Scientist: The target is leucyl/phenylalanyl-tRNA--protein transferase from Deinococcus radiodurans: MLAHMPAARTFLQHPDPLTREIAEGYAGGSFLMDNGDGLRWYGVPGRALVPLTEDAGLHVARRMRRELKHFRPSVDLAFDEVIAGCRGHLPGSPERDGEWISDELVEIYQHLHTTGLAHSFEVWQGDELAGGVLGLALGGAFIAESKFHRLTNGSKAALIHLAEHLDRQGFALLDAQIQNPHLATLGVYEVTDKEYRRLLRRALALDVEL

The starting antibody Fv, numbered sequentially along each chain, is: VH: QVQLQESGPGLVKPSQTLSLTCSFSGFSLSTEGVGVGWIRQPSGKGLEWLAYIDQDDEKSYNPSLKSRLTISKDTSKNQVSLKITSVTAADTAVYFCARDLEYDFRGWPDFDYWGQGTLVTVSS VL: DIQMTQSTSSLSASVGDRVTITCRASQGISNWLSWYQQKPGKAVKLLIYTASKLQSGVPSRFSGSGSGTDYTLTISSLQQEDFATYFCQQYFKVPYTFGQGTKLEIK

Predicted complex (target, then binder):
Amino acid sequence: MLAHMPAARTFLQHPDPLTREIAEGYAGGSFLMDNGDGLRWYGVPGRALVPLTEDAGLHVARRMRRELKHFRPSVDLAFDEVIAGCRGHLPGSPERDGEWISDELVEIYQHLHTTGLAHSFEVWQGDELAGGVLGLALGGAFIAESKFHRLTNGSKAALIHLAEHLDRQGFALLDAQIQNPHLATLGVYEVTDKEYRRLLRRALALDVEL
Amino acid sequence: QVQLQESGPGLVKPSQTLSLTCSFSGFSLSTEGVGVGWIRQPSGKGLEWLAYIDQDDEKSYNPSLKSRLTISKDTSKNQVSLKITSVTAADTAVYFCARDLEYDFRGWPDFDYWGQGTLVTVSS
Amino acid sequence: DIQMTQSTSSLSASVGDRVTITCRASQGISNWLSWYQQKPGKAVKLLIYTASKLQSGVPSRFSGSGSGTDYTLTISSLQQEDFATYFCQQYFKVPYTFGQGTKLEIK
């Protein structure tokens, strides 16, 4: 039965109330944070999107393209470790100022992982977890919630490998929420909130899997 | 122990090119998510962001000034440089360099450590 | 561009006073705001980020609050070393813009 439903509809109609509530918020163009005053829904007037391919604008420096071969990608092999890395709690992870992933939000991500909405994307060097991305897969949209690295270039490698994986899987949207100068170096661009909601609606109609 | 220090000419004539150098210690521009930005402050006025360079030599510029700005780095010397062409009296300001660490989609580009600033006067 | 307005350019106070400094954005910025302290000849210091989060090493007498378009920096008991100019900055949308500053002077 569930294998015949588009992935976004699976979560928007999920029997678990928390999964439905979170899916509805993200499908409406909002995202969750806890900036020290409890969990709240946030939006931005300019939404940051990651191009999935170099033809679409993803910028991968030649040196970084060569480095990518040293990072082996995987999906959902180290979910709890990826969350810990995104919080700055793994050895070798950068110190994180402005931690917005509260203990309550960790519990929410862990729950959403059991219902299939939240995922981790990992990159490895040998047996070492080098970096990763925590995110939500909702139809053909992947909402990249947080990322980290433990080894040099691990975070950038995780994001680039993720974009390429999403392209192969037929996703339409890789959402980074908030633009900044670091993301701009990868070809991340802004669209208006209105245009984001239009693109999101199209992505949610796609029947693809991470 | 993060420290940044600006150096510059002090005085520049109109129409010339202003060159500034930021020397830093306690961190490296070879580290992922690390960048250095330039900010200036005209006398008695607010701060104005100018340019940014990251560990991969990727750059961004304030759009209103982009045609006149060039940012570059020398990672081995822990230095970042800014050039401003065709200066006028409006470019008279204290110039700061500052570090930014960004590892996340929702971590903001906050400048957490600043240099003391260097005054540049454009005078004929 | 998002304009940041600090309606008070200077403010006089005495040691021990509670001081508030305000900042208004030309549109909602969803708490994506920092406060900085600037003293002549000294490096600019980050005090508050994300509207309310205290930067490491900053004394607890500093706090930030606000939402939407209206934000405040509060110093609960002013100390001699707190006489400085204070700037807000929005980082909701590029270009990231600063307020013009509020100079806090000894009465």

Colleague: All structures and binding effects here come from computation rather than measurement.

Scientist: Does Q to M at heavy-chain position 55 leave binding intact?

Colleague: Yes, predicted binding is essentially untouched. In CDR-H2, glutamine only grazes target K156, and methionine only grazes T152 and N153. The start remains the running best.

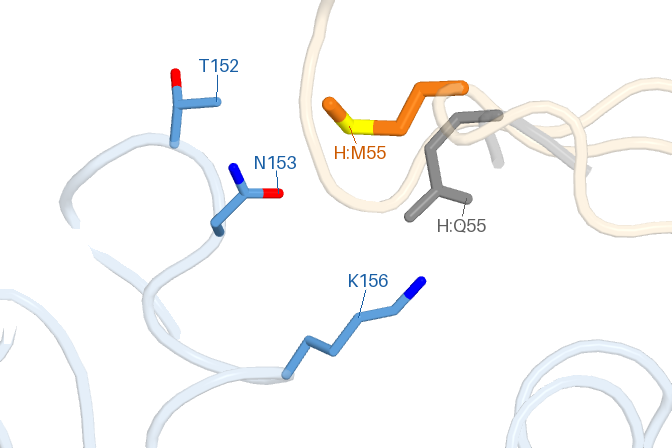
Heavy-chain Q (gray) to M (orange) at position 55, with target T152, N153 and K156 (blue). Only one of the repeated predictions is pictured each time, with dashes for its possible hydrogen bonds; some don't hold up in repeat predictions, and the text doesn't count them.

Scientist: Is Q to F at heavy-chain position 55 better, worse or a tie?

Colleague: Far worse, as predicted. The design has no reliable modelled placement, so contacts cannot explain why.

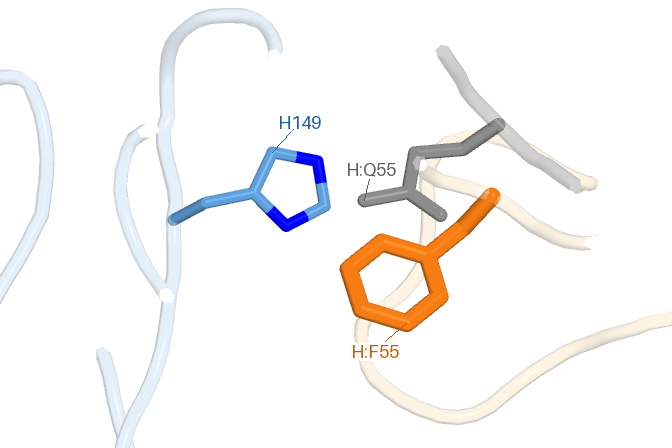
Heavy-chain Q to F at position 55, with target H149, the old binder overlaid on the new pose.

Scientist: Is V to H at light-chain position 94 a help, a hindrance or neither?

Colleague: Neither, really, in the predictions. This CDR-L3 valine skims target E190, while histidine rests against P181 without evident benefit. Valine stays.

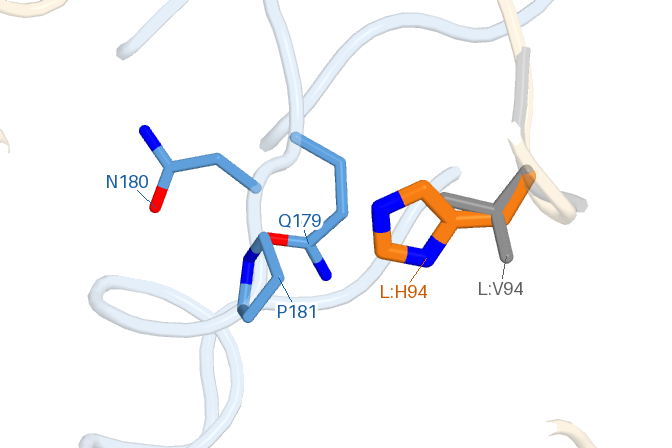
Light-chain V to H at position 94, with target Q179, N180 and P181.

Scientist: With Q to W at heavy-chain position 55, would the antibody hold on more firmly?

Colleague: Yes, a firmer hold is expected. Where glutamine brushes target K156, tryptophan lies against T152, N153 and K156. Its broad indole probably covers more surface, though phenylalanine shows that aromaticity alone is insufficient. This becomes the running best.

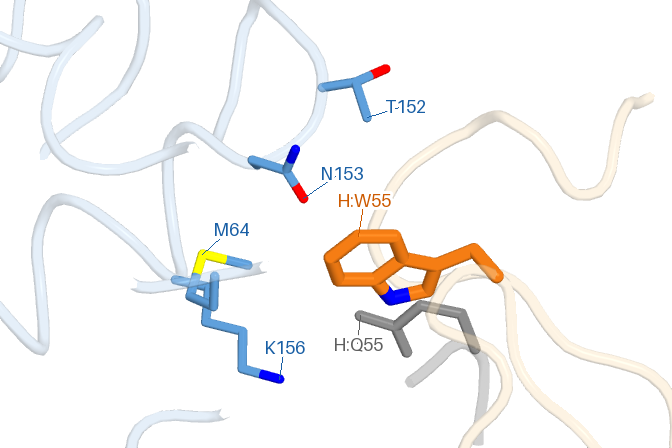
Heavy-chain Q to W at position 55, with target T152, N153 and K156.

Scientist: Does T to R at light-chain position 50 change the hold?

Colleague: Yes, it is predicted to hold better. Threonine in CDR-L2 hardly reaches target N35. Arginine presses against N35 and hydrogen-bonds to it and the G98 backbone, so a long donor seems to suit these loops. The mutation is kept.

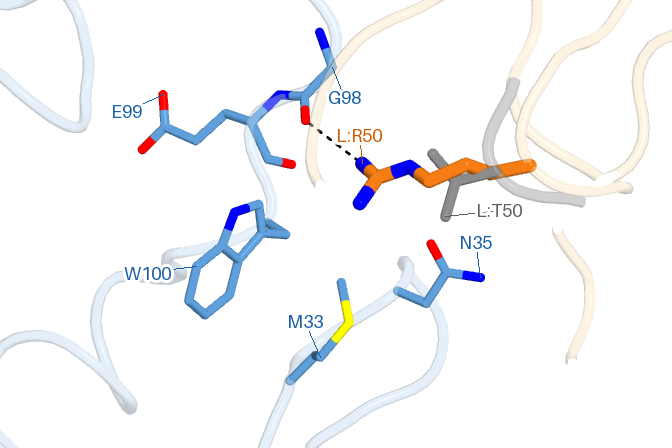
Light-chain T to R at position 50, with target N35 and G98.

Scientist: Does K to Y at light-chain position 53 preserve binding?

Colleague: No, it impairs predicted binding. Both CDR-L2 residues touch target N35, but tyrosine adds G98 contact and trades a hydrogen bond to the E99 backbone for one to the G36 backbone. Losing positive charge near an acidic loop may be the cost. Lysine stays.

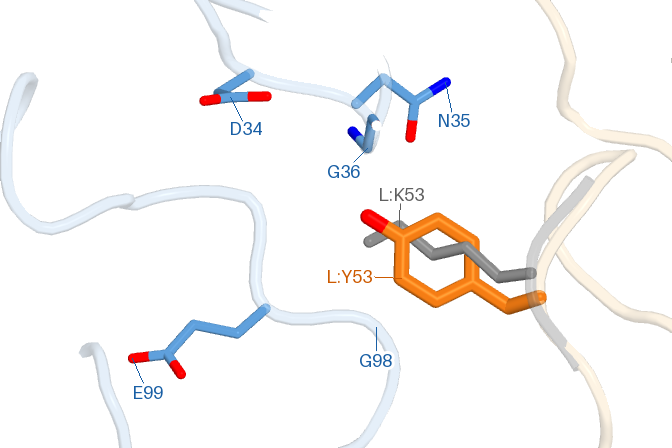
Light-chain K to Y at position 53, with target N35, G36, G98 and E99.

Scientist: How does D to L at heavy-chain position 54 rate: better, worse or tied?

Colleague: Worse, as computed. The CDR-H2 aspartate grazes target T185, whereas leucine meets H182. Heavy-chain D100 loses its hydrogen bond to H182 and heavy-chain E102 its salt bridge to target K147, perhaps outweighing the new contacts. Leucine is dropped.

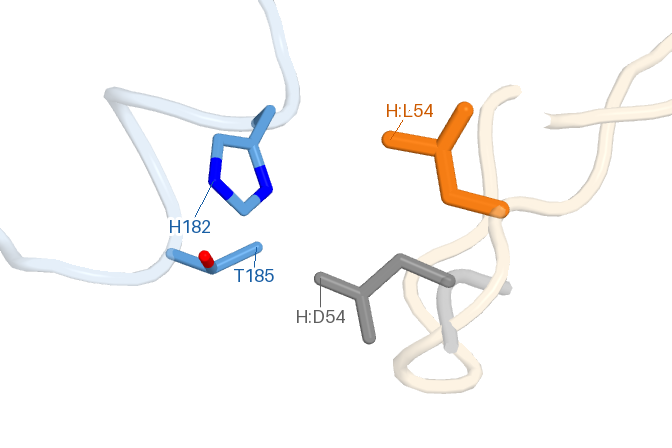
Heavy-chain D to L at position 54, with target H182 and T185.

Scientist: What is your verdict on D to W at heavy-chain position 54?

Colleague: A large predicted help. Tryptophan replaces that marginal contact by spreading across target P181, H182 and T185. Heavy-chain W55 and D56 also engage H182, and the same two bonds break. Since leucine does that too, the ring's wider coverage probably makes the difference. This is the new running best.

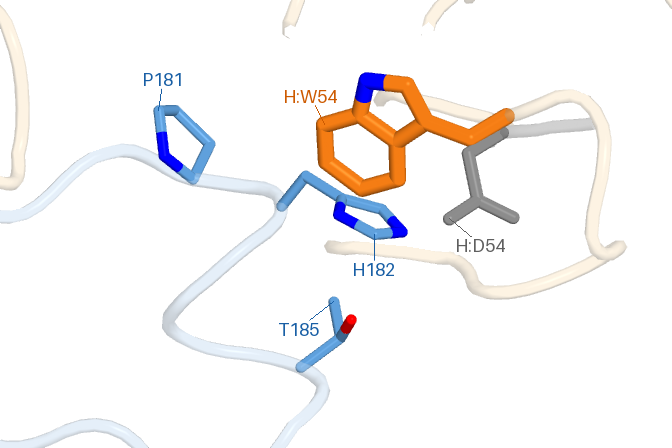
Heavy-chain D to W at position 54, with target P181, H182 and T185.

Scientist: Would E to H at heavy-chain position 32, with V to M at light-chain position 94, grip more firmly?

Colleague: No, far less firmly, as modelled. The CDR-H1 glutamate hydrogen-bonds to the target backbone from N153 through K156, where a helix begins and negative charge is generally welcome. Histidine bonds to H149 and S155, but keeps only N153 among those backbone partners. Methionine retains valine's contacts, now Q179 through P181, and adds A184. I suspect the glutamate's loss, but the pair doesn't isolate it. Neither is kept.

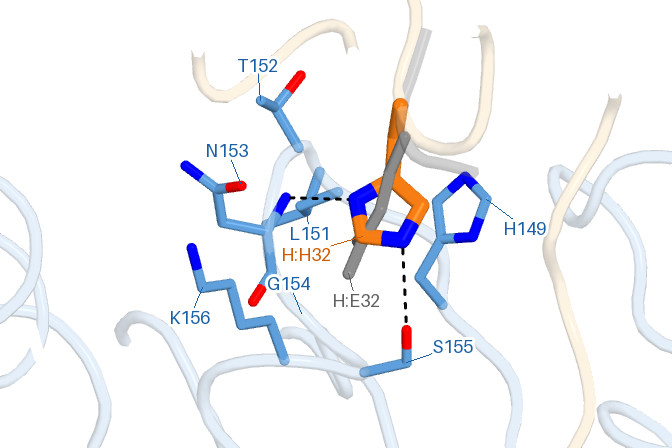
Heavy-chain E to H at position 32, with target H149 and N153 through K156.

Scientist: If we swap in E to H at heavy-chain position 102 and Y to V at light-chain position 96, does the hold differ?

Colleague: Yes, the predicted hold weakens. In CDR-H3, histidine still touches target N180 but lacks glutamate's hydrogen bond to it. In CDR-L3, valine loses tyrosine's bond to the Q179 backbone and most of its packing against N180 and P181. Either loss could matter, and both mutations are dropped.

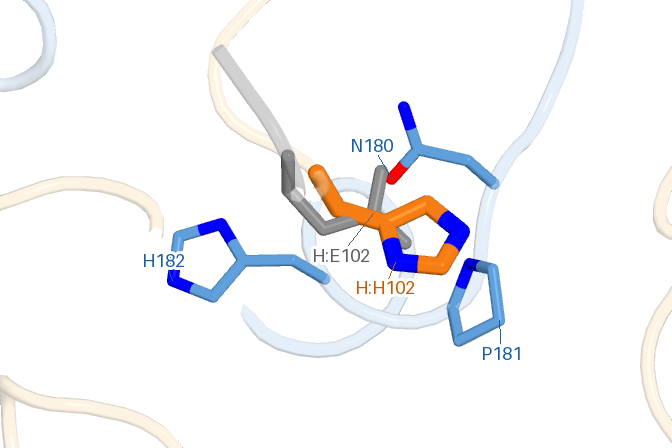
Heavy-chain E to H at position 102, with target N180, P181 and H182.

Scientist: Do R to N at light-chain position 50 and V to M at light-chain position 94 leave binding intact?

Colleague: No, computed binding suffers. Asparagine makes no lasting contact, giving up arginine's bonds to target N35 and G98. Methionine here leaves Q179 through P181 and merely brushes A184. The effects can't be separated, and the running best stands.

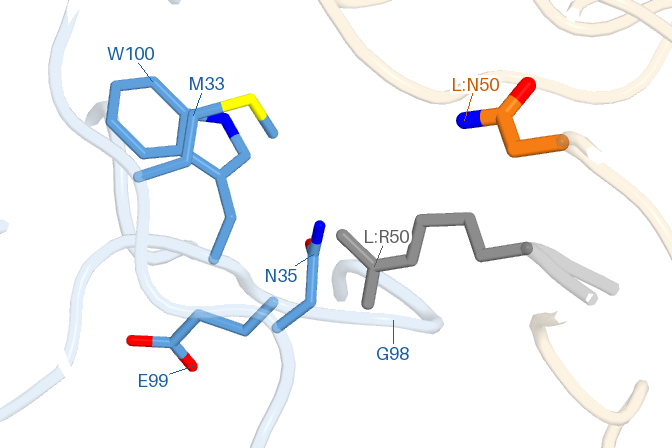
Light-chain R to N at position 50, with target N35 and G98.

Scientist: Better, worse or a tie for F to Y at light-chain position 92 with V to W at light-chain position 94?

Colleague: Better, by prediction. Tyrosine keeps phenylalanine's contacts with target V44 and P45 and adds a hydrogen bond to the G43 backbone, presumably through its hydroxyl. Tryptophan retains valine's Q179 and P181 contacts, but not N180. Both carry forward, though neither can be credited alone.

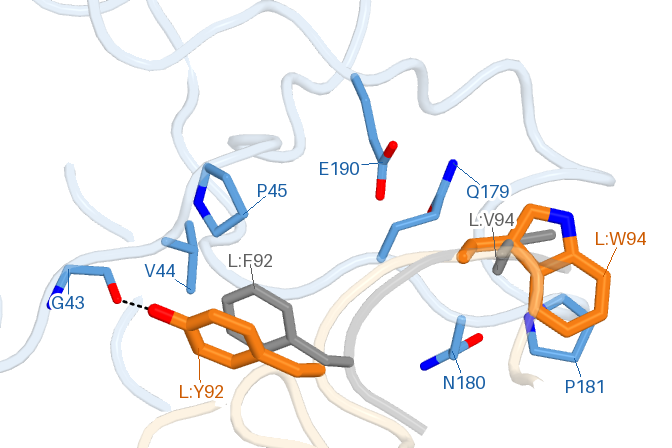
Light-chain F to Y at position 92 and V to W at position 94, with target G43 through P45 and Q179 through P181.

Scientist: Does W to S at heavy-chain position 55 help, hinder or neither?

Colleague: Neither, the predictions say. Serine gives up tryptophan's hydrogen bond to target N153 and its contact with H182. Heavy-chain E102 shifts from N180 to bond with K147 and H182, possibly compensating, or heavy-chain W54 may make a second ring dispensable. Tryptophan stays.

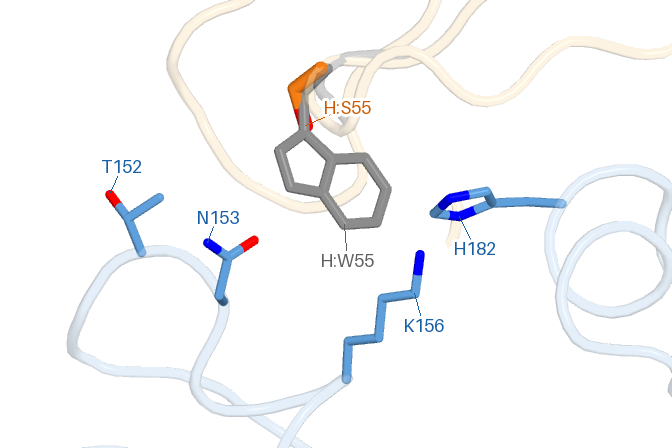
Heavy-chain W to S at position 55, with target N153 and H182.

Scientist: Would E to Q at heavy-chain position 32 give a firmer hold?

Colleague: No, a looser one is expected. Glutamine keeps glutamate's packing and its bonds to the target backbone at N153 and G154, but loses those at S155 and K156, despite bonding to the S155 side chain. With shape nearly unchanged, this suggests the helix start prefers a carboxylate. Glutamate stays.

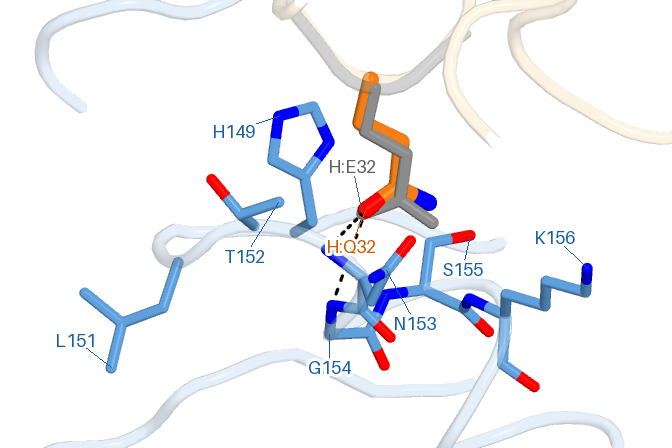
Heavy-chain E to Q at position 32, with target H149 and N153 through K156.

Scientist: Which design is best overall?

Colleague: It carries heavy-chain W54 and W55 with light-chain R50, Y92 and W94, and is predicted to bind far better than the start: VH: QVQLQESGPGLVKPSQTLSLTCSFSGFSLSTEGVGVGWIRQPSGKGLEWLAYIWWDDEKSYNPSLKSRLTISKDTSKNQVSLKITSVTAADTAVYFCARDLEYDFRGWPDFDYWGQGTLVTVSS VL: DIQMTQSTSSLSASVGDRVTITCRASQGISNWLSWYQQKPGKAVKLLIYRASKLQSGVPSRFSGSGSGTDYTLTISSLQQEDFATYFCQQYYKWPYTFGQGTKLEIK

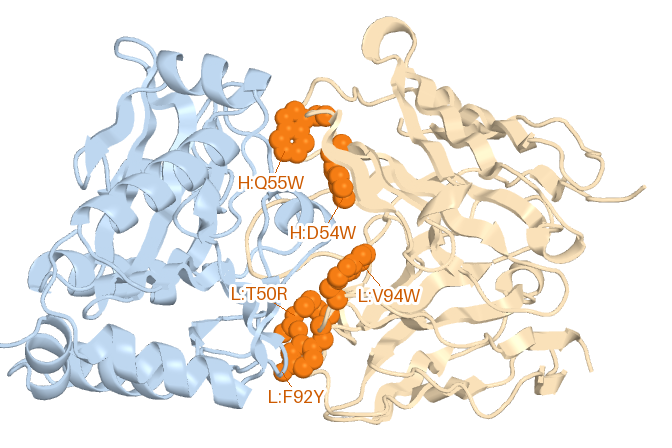
The final complex, with the target pale blue, the binder pale orange and side chains differing from the start as orange spheres.

Scientist: What does this target want from a binder?

Colleague: The modelled interface centres on heavy-chain residues these designs never vary. D104 pairs with target R96, R106 pairs with target E145, and F105 nestles among target A144, L159, A176 and L183.

Around them, the predictions favor heavy-chain glutamate at 32 for the helix start, and tryptophan at 54 across target P181, H182 and T185. Tryptophan at 55 helps initially but is later replaceable by serine. On the light chain, they favor long, positive side chains at 50 and 53 beside target N35, and Y92 with W94 as a pair. They also favor keeping heavy-chain E102 and light-chain Y96 together, hydrogen-bonded to target N180 and Q179.

They argue against removing the charge at heavy-chain 32, and against leucine at heavy-chain 54, phenylalanine at heavy-chain 55 and tyrosine at light-chain 53.